Substitutions in a minibinder directed at a DUF1428 domain-containing protein

The starting design is a helical minibinder of 64 residues that sets three helices against a DUF1428 domain-containing protein from Bdellovibrionota. All structures and binding outcomes described here are computed predictions, not measurements.

Target sequence: MGKYLDICIQPVPKKNVADYRKTTKIVGQLLIKHGALSSSDYVADDKNATSLSFPKKIKTKSNEVLIVAMAEFKSATHRQQVFNKMLKDPRMVKLDMEPAWMDTDRALFGGFKLLVKVK

Starting design: MSREEIVRELKRAYRRLVRQTGLRPRSLEELLAVASRYDRPMYVILAKAKVVFSEEEIMEIVLS

The predicted pose of the binder on its target:
Amino acid sequence: MGKYLDICIQPVPKKNVADYRKTTKIVGQLLIKHGALSSSDYVADDKNATSLSFPKKIKTKSNEVLIVAMAEFKSATHRQQVFNKMLKDPRMVKLDMEPAWMDTDRALFGGFKLLVKVK
Amino acid sequence: MSREEIVRELKRAYRRLVRQTGLRPRSLEELLAVASRYDRPMYVILAKAKVVFSEEEIMEIVLS
């Protein structure tokens, strides 16, 4: 099995991006601590956005930005092992992963197996 | 969070997870696999619940 990629894409109100960044940094640190190969978040930069763009397809509002969170693992099995270990970490208990501004209905999630990698 | 708050949050999160995914996990292992992928807030609530409830209690709560 090749490398495995987890993706979450969600809209975040512009005024809440600082809180999002603080939380996702802690989650990323926990993922790495427990064996993830990488963890990163990116903010959409769609200056020439069209109806085909991610922000338009997800119906991102004018007061929101779209953020993609990505984490890499060795395999689907390894990913689950990381999440199982993370579940027991006391830092997880302190996180607020459902703040009032979060819209879980518009979030998109997926796991992907490596098809090709060019070095 | 109190035990009562955790029970309410578990039930609410499970209903949302079932609604959004169409899946009805019947074991904690299955629930963790689904939540870690599709409902990260549920995953965090499970971490909180495991401090005060057994695996069997958690599943009894969400399946009731």

The binder's first helix makes polar contacts, including salt bridges from Arg12 and Arg16 to target Glu98. On its second helix, Ser36 hydrogen-bonds to target Arg79 and Gln80, while Arg37 reaches the target's strands. Its third helix lies along a hydrophobic surface that includes target Phe83, Leu87, Met92 and Met97.

The first mutant, p.Ala13Gln, replaces a residue on the binder's first helix that has no steady contact with the target. Due to this substitution, the predicted interaction is reinforced. Gln13 rests against Met97 in a target loop, and binder Val51 gains contact with target Val93. The longer side chain probably spans a gap that alanine cannot. This mutant becomes the running best, the design on which each new substitution is made.

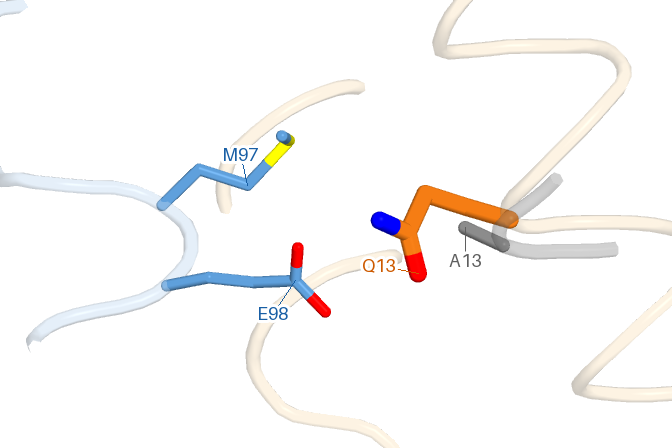
The p.Ala13Gln site with target Met97 and Glu98, showing the old side chain in gray, the new one in orange and target residues in blue. In every panel, a dashed line is a polar contact in that particular model; some don't hold up in repeat predictions, and the text doesn't count them.

On the second helix, p.Leu32Arg replaces a leucine that lies against target Leu87. The variant looks like a far worse binder than the running best in the prediction, and it cannot be placed reliably on the target. A long, charged side chain may be hard to accommodate beside this hydrophobic patch.

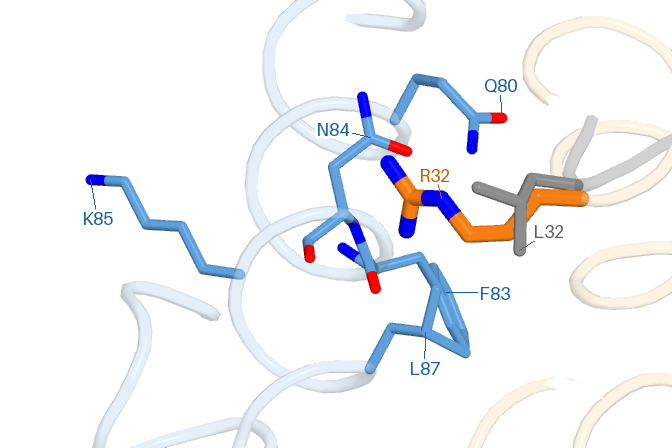
The p.Leu32Arg mutant laid onto the earlier design's pose, with target Gln80, Phe83, Asn84, Lys85 and Leu87.

The substitution p.Lys48Leu changes a third-helix lysine that touches target Val93 and hydrogen-bonds to the backbone of target Val93 and Leu95. The binder bearing it is predicted to underperform the running best by a wide margin. No dependable binding mode emerges, plausibly because a leucine side chain cannot donate hydrogen bonds to the target's backbone carbonyls.

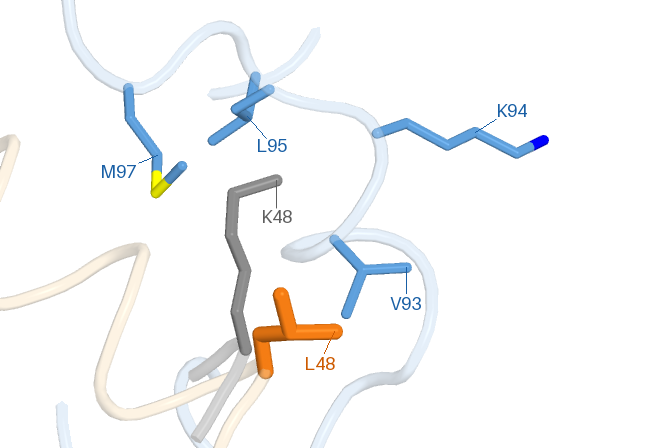
The p.Lys48Leu site with target Val93, Lys94, Leu95 and Met97.

Consider p.Tyr43Ala, also on the third helix. The tyrosine nestles among target Phe83, Met86, Leu87 and Met92 and hydrogen-bonds to the backbone of Phe83 and Leu87. The substitution severely hurts predicted binding and leaves the binder's position uncertain. A methyl group presumably can neither fill this pocket nor replace the polar bonds.

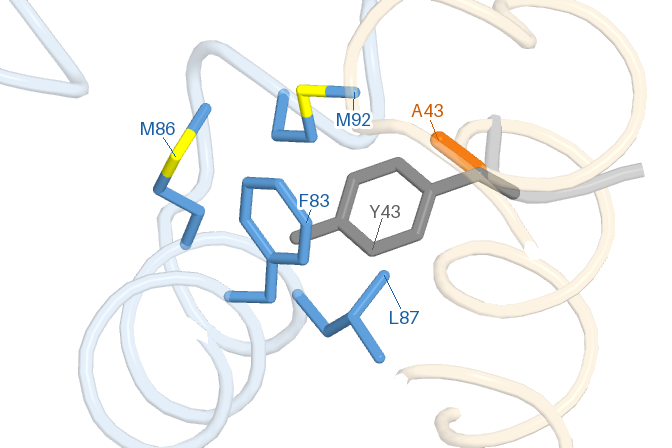
The p.Tyr43Ala site with target Phe83, Met86, Leu87 and Met92.

The mutant p.Tyr43Leu puts a branched aliphatic side chain in place of the same pocket-filling tyrosine. Due to this change, the modelled interaction is undermined, though less than with alanine. Leu43 keeps only the contact with target Met92. Binder Leu32 gains target Asn84, but binder Lys48 loses its bond to target Leu95, and binder Val51 parts from target Val93. Leucine seems to replace only some of the ring's packing.

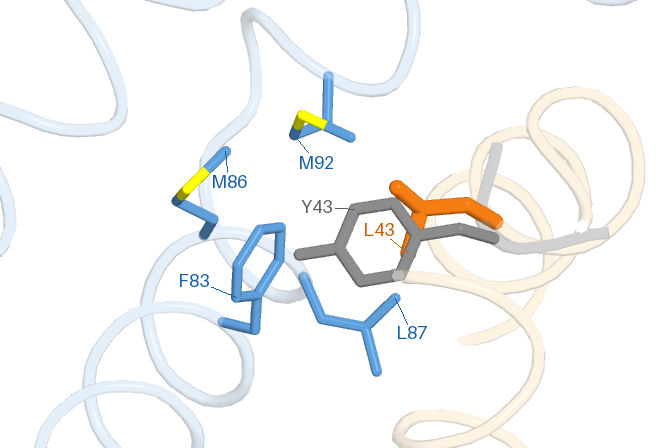
The p.Tyr43Leu site with target Phe83, Met86, Leu87 and Met92.

In p.Leu46Trp, the original third-helix residue only grazes target Leu87. This variant looks like a much weaker predicted binder than the running best, with no well-defined complex. So slight a contact does not explain the result, although the bulky indole may disturb the packing of the binder's own helices.

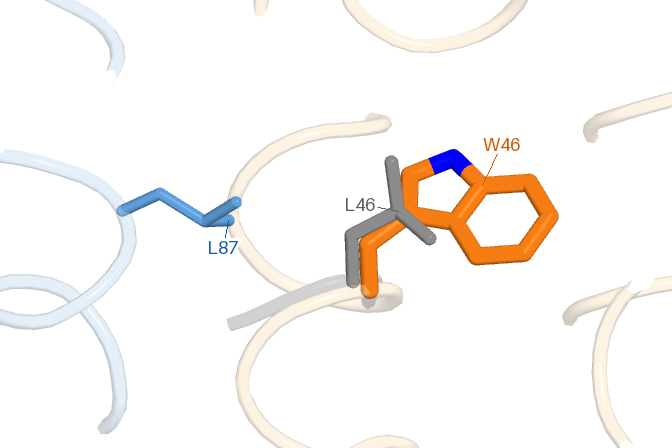
The p.Leu46Trp site with target Leu87.

The substitution p.Arg37His alters a second-helix arginine that forms a salt bridge with target Asp6, hydrogen-bonds to target Tyr4 and the Gly110 backbone, and lies against the like-charged target Arg79. The binder bearing histidine is expected to underperform the running best. His37 merely brushes Asp6, probably because it is too short and too weakly charged to sustain the arginine's network.

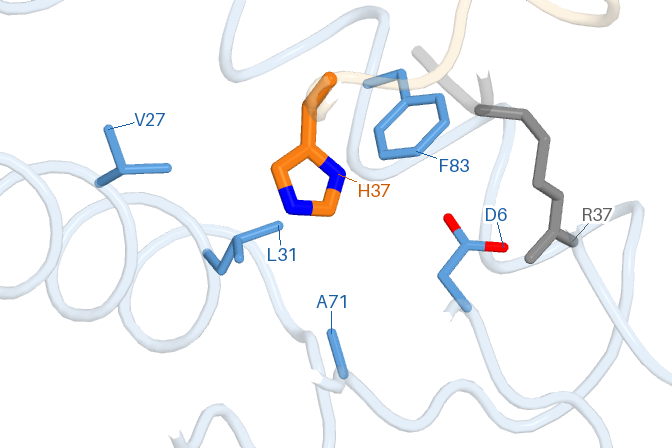
The p.Arg37His site, with the old binder laid onto the new pose, beside target Asp6, Val27, Leu31, Ala71 and Phe83.

Next comes p.Val44Ala, at a third-helix valine that touches target Leu95 and Met97. It hurts predicted binding. Ala44 retains Met97 but not Leu95; elsewhere, binder Gln13 loses target Met97 and binder Ala47 gains target Val93. The smaller side chain likely leaves the space against this hydrophobic loop underfilled.

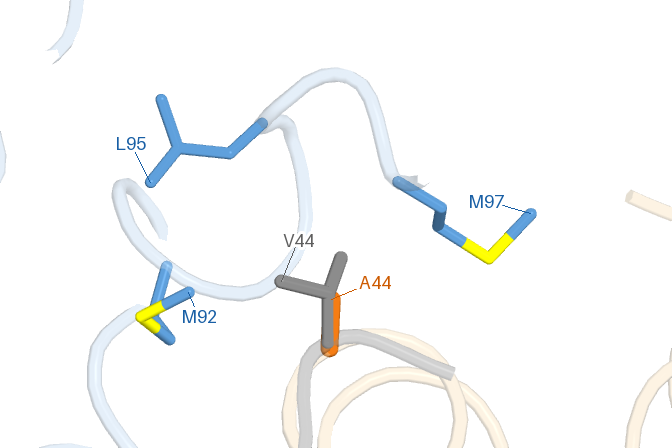
The p.Val44Ala site with target Met92, Leu95 and Met97.

The mutant p.Tyr38Glu replaces a second-helix ring that rests on Phe109 in a target strand. Due to the substitution, the computed interaction is greatly undermined, and no reliable placement is found. The likely cost is trading aromatic packing for a negative charge next to a nonpolar ring.

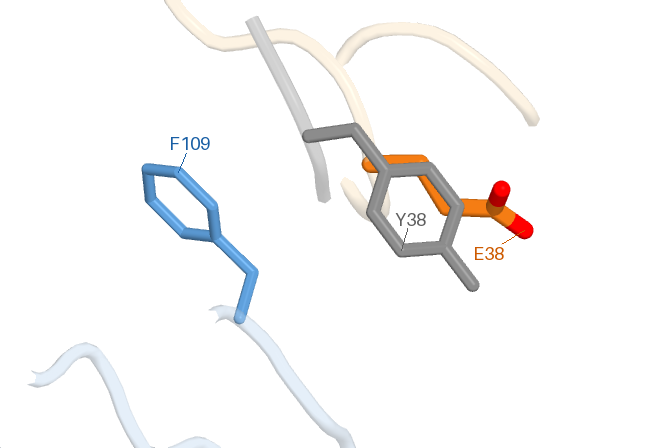
The p.Tyr38Glu site with target Phe109.

The substitution p.Leu32Pro returns to the binder leucine that touches target Leu87. The variant is predicted to be a far worse binder than the running best, and its docking is unresolved. Proline lacks the backbone amide hydrogen that a helix relies on, so it may distort the second helix.

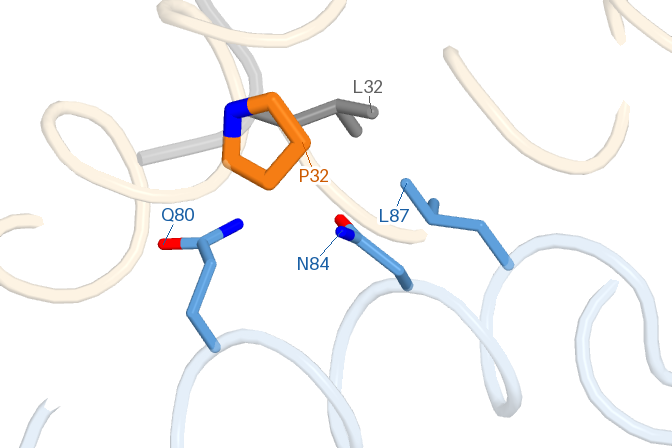
The p.Leu32Pro site with target Gln80, Asn84 and Leu87.

On the third helix, p.Lys50Ile replaces a lysine that also lies against target Leu87. The binder bearing it is predicted to outperform the running best. Ile50 touches both Leu87 and Lys88 of the target, although binder Lys48 and Val51 stop packing against target Val93. A nonpolar side chain probably suits Leu87 better, and removing a positive charge near Lys88 may also help. The running best is now p.Ala13Gln + p.Lys50Ile.

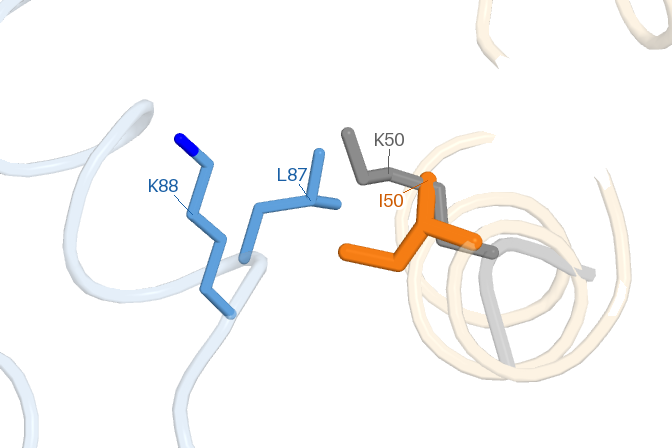
The p.Lys50Ile site with target Leu87 and Lys88.

Consider p.Ile50Leu, which exchanges that isoleucine, in contact with target Leu87 and Lys88, for its isomer. It does not appreciably change predicted binding. Leu50 keeps only Leu87, while binder Lys48 and Val51 regain their packing against target Val93. Hydrophobic character seems to matter more here than branching. Ile50 is retained.

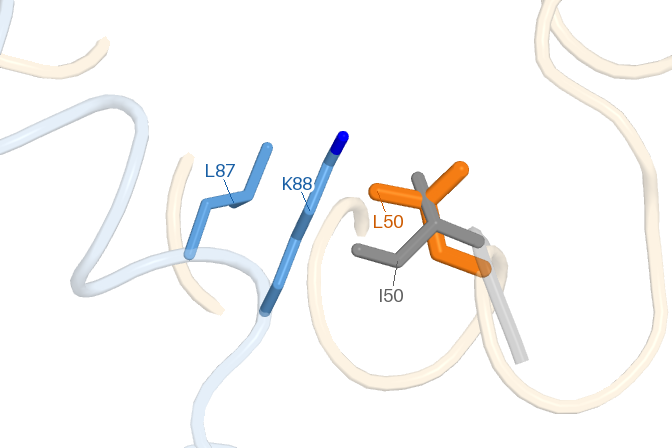
The p.Ile50Leu site with target Leu87 and Lys88.

The mutant p.Leu32Ser places a small polar residue where the binder's leucine meets target Leu87. With this substitution, the predicted interaction is essentially undisturbed. Ser32 only skims target Gln80, Asn84 and Leu87. The leucine's packing thus appears dispensable in this background, suggesting that arginine and proline fare badly because of what they introduce. Leu32 stays.

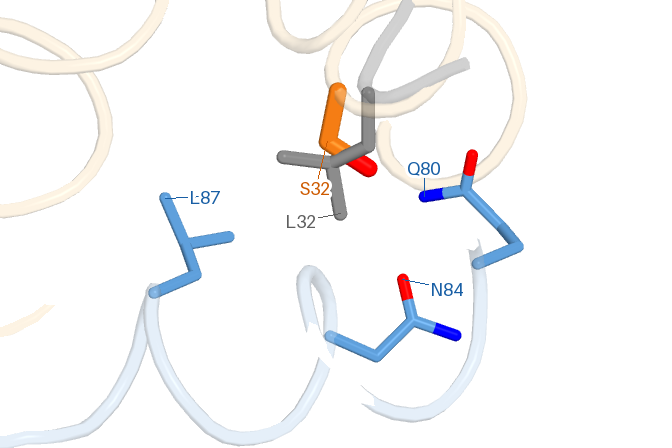
The p.Leu32Ser site with target Gln80, Asn84 and Leu87.

In p.Leu28Phe, the original second-helix leucine makes no consistent contact with the target. The variant looks like a better binder than the running best in the prediction. Phe28 reaches target Leu87, and binder Leu32 gains contact with target Asn84. The larger ring probably extends the hydrophobic cover around Leu87. This substitution is carried forward into the running best.

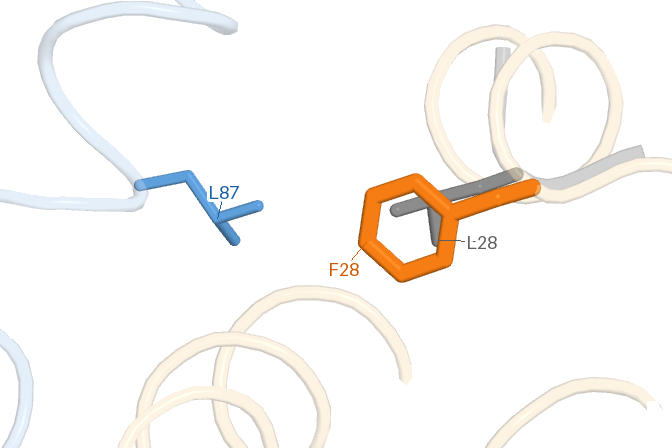
The p.Leu28Phe site with target Leu87.

The substitution p.Gln20Asn shortens a first-helix side chain that hydrogen-bonds to Asp105 in a target loop. The binder bearing it is predicted to perform like the running best, which stays unchanged. Asn20 loses the bond and only lightly touches target Thr104, suggesting that this bond contributes little.

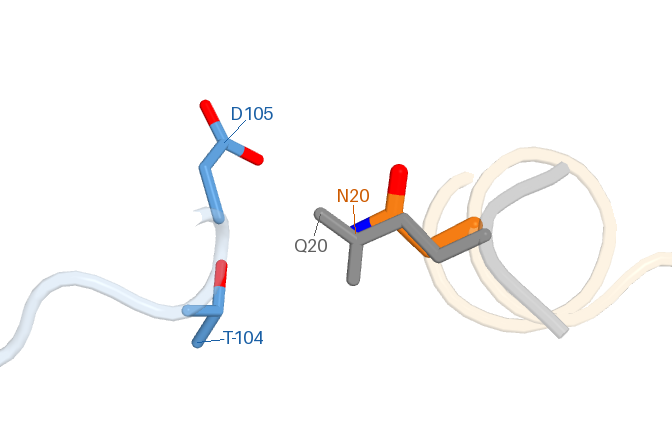
The p.Gln20Asn site with target Thr104 and Asp105.

Now consider p.Tyr43Leu in a binder that carries Phe28 and Ile50. The tyrosine still sits among target Phe83, Met86, Leu87 and Met92, bonded to the target backbone. Here the substitution leaves predicted binding about the same. Leu43 touches Phe83 and Met92, and binder Glu29, Leu32 and Arg37 gain contacts with target Gln80, Phe83 and Gly110, respectively. Binder Gln20, Ala47 and Lys48 lose theirs with target Asp105, Leu87 and Leu95. The added packing around Leu87 may reduce reliance on the tyrosine, but neither Phe28 nor Ile50 can be credited alone. Tyr43 is kept.

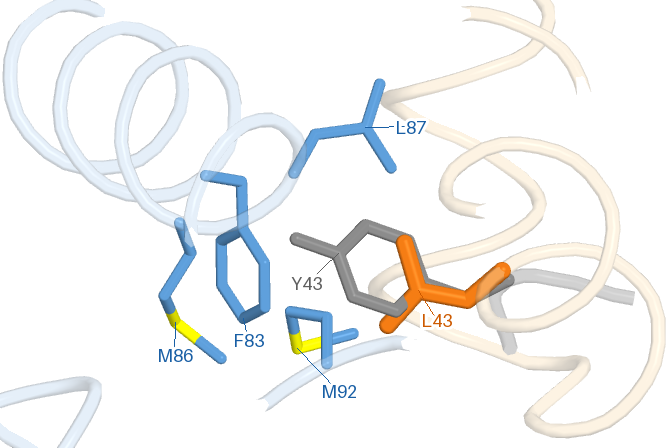
The p.Tyr43Leu site beside target Phe83, Met86, Leu87 and Met92.

The mutant p.Gln20Ser replaces the binder glutamine that hydrogen-bonds to target Asp105. With this change, the modelled interaction is largely undisturbed. Ser20 makes no lasting contact with the target. As with asparagine, the lost bond seems to cost little, perhaps because water can replace it. Gln20 remains.

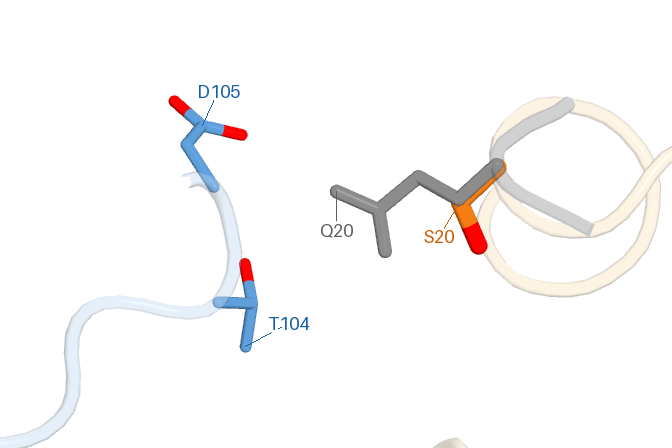
The p.Gln20Ser site with target Thr104 and Asp105.

The best design overall is p.Ala13Gln + p.Leu28Phe + p.Lys50Ile. Its predicted binding is far better than that of the starting design, and its interface is modelled with confidence.

Final design: MSREEIVRELKRQYRRLVRQTGLRPRSFEELLAVASRYDRPMYVILAKAIVVFSEEEIMEIVLS

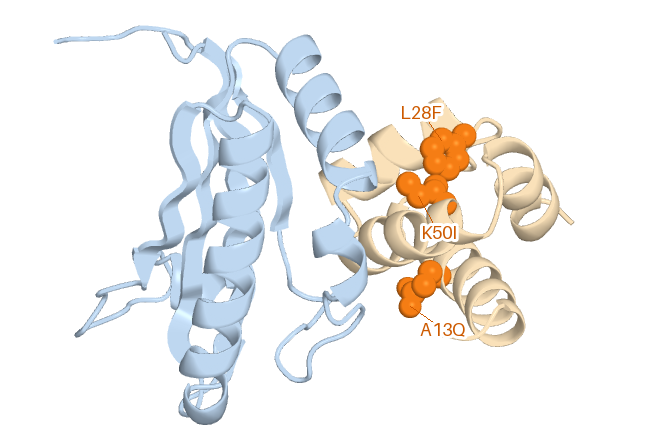
The whole final complex, with the target in pale blue, the binder in pale orange and the side chains that differ from the start as orange spheres.

Against this target, the predictions favor a binder that covers the hydrophobic surface running from target Phe83 and Leu87 to Met97. On the binder, that means phenylalanine at position 28 and isoleucine or leucine at 50 around target Leu87, valine rather than alanine at 44, and the reach of glutamine at 13 toward target Met97. Binder position 43 favors a large pocket-filling side chain, with leucine matching tyrosine only in the background containing Phe28 and Ile50. The predictions also favor keeping binder Tyr38 against target Phe109, binder Arg37 paired with target Asp6, and binder Lys48 bonded to the target backbone at Val93 and Leu95.

Binder position 20 tolerates shorter polar residues, and position 32 tolerates serine. The predictions disfavor arginine or proline at 32, histidine at 37, glutamate at 38, alanine at 43 or 44, tryptophan at 46 and leucine at 48.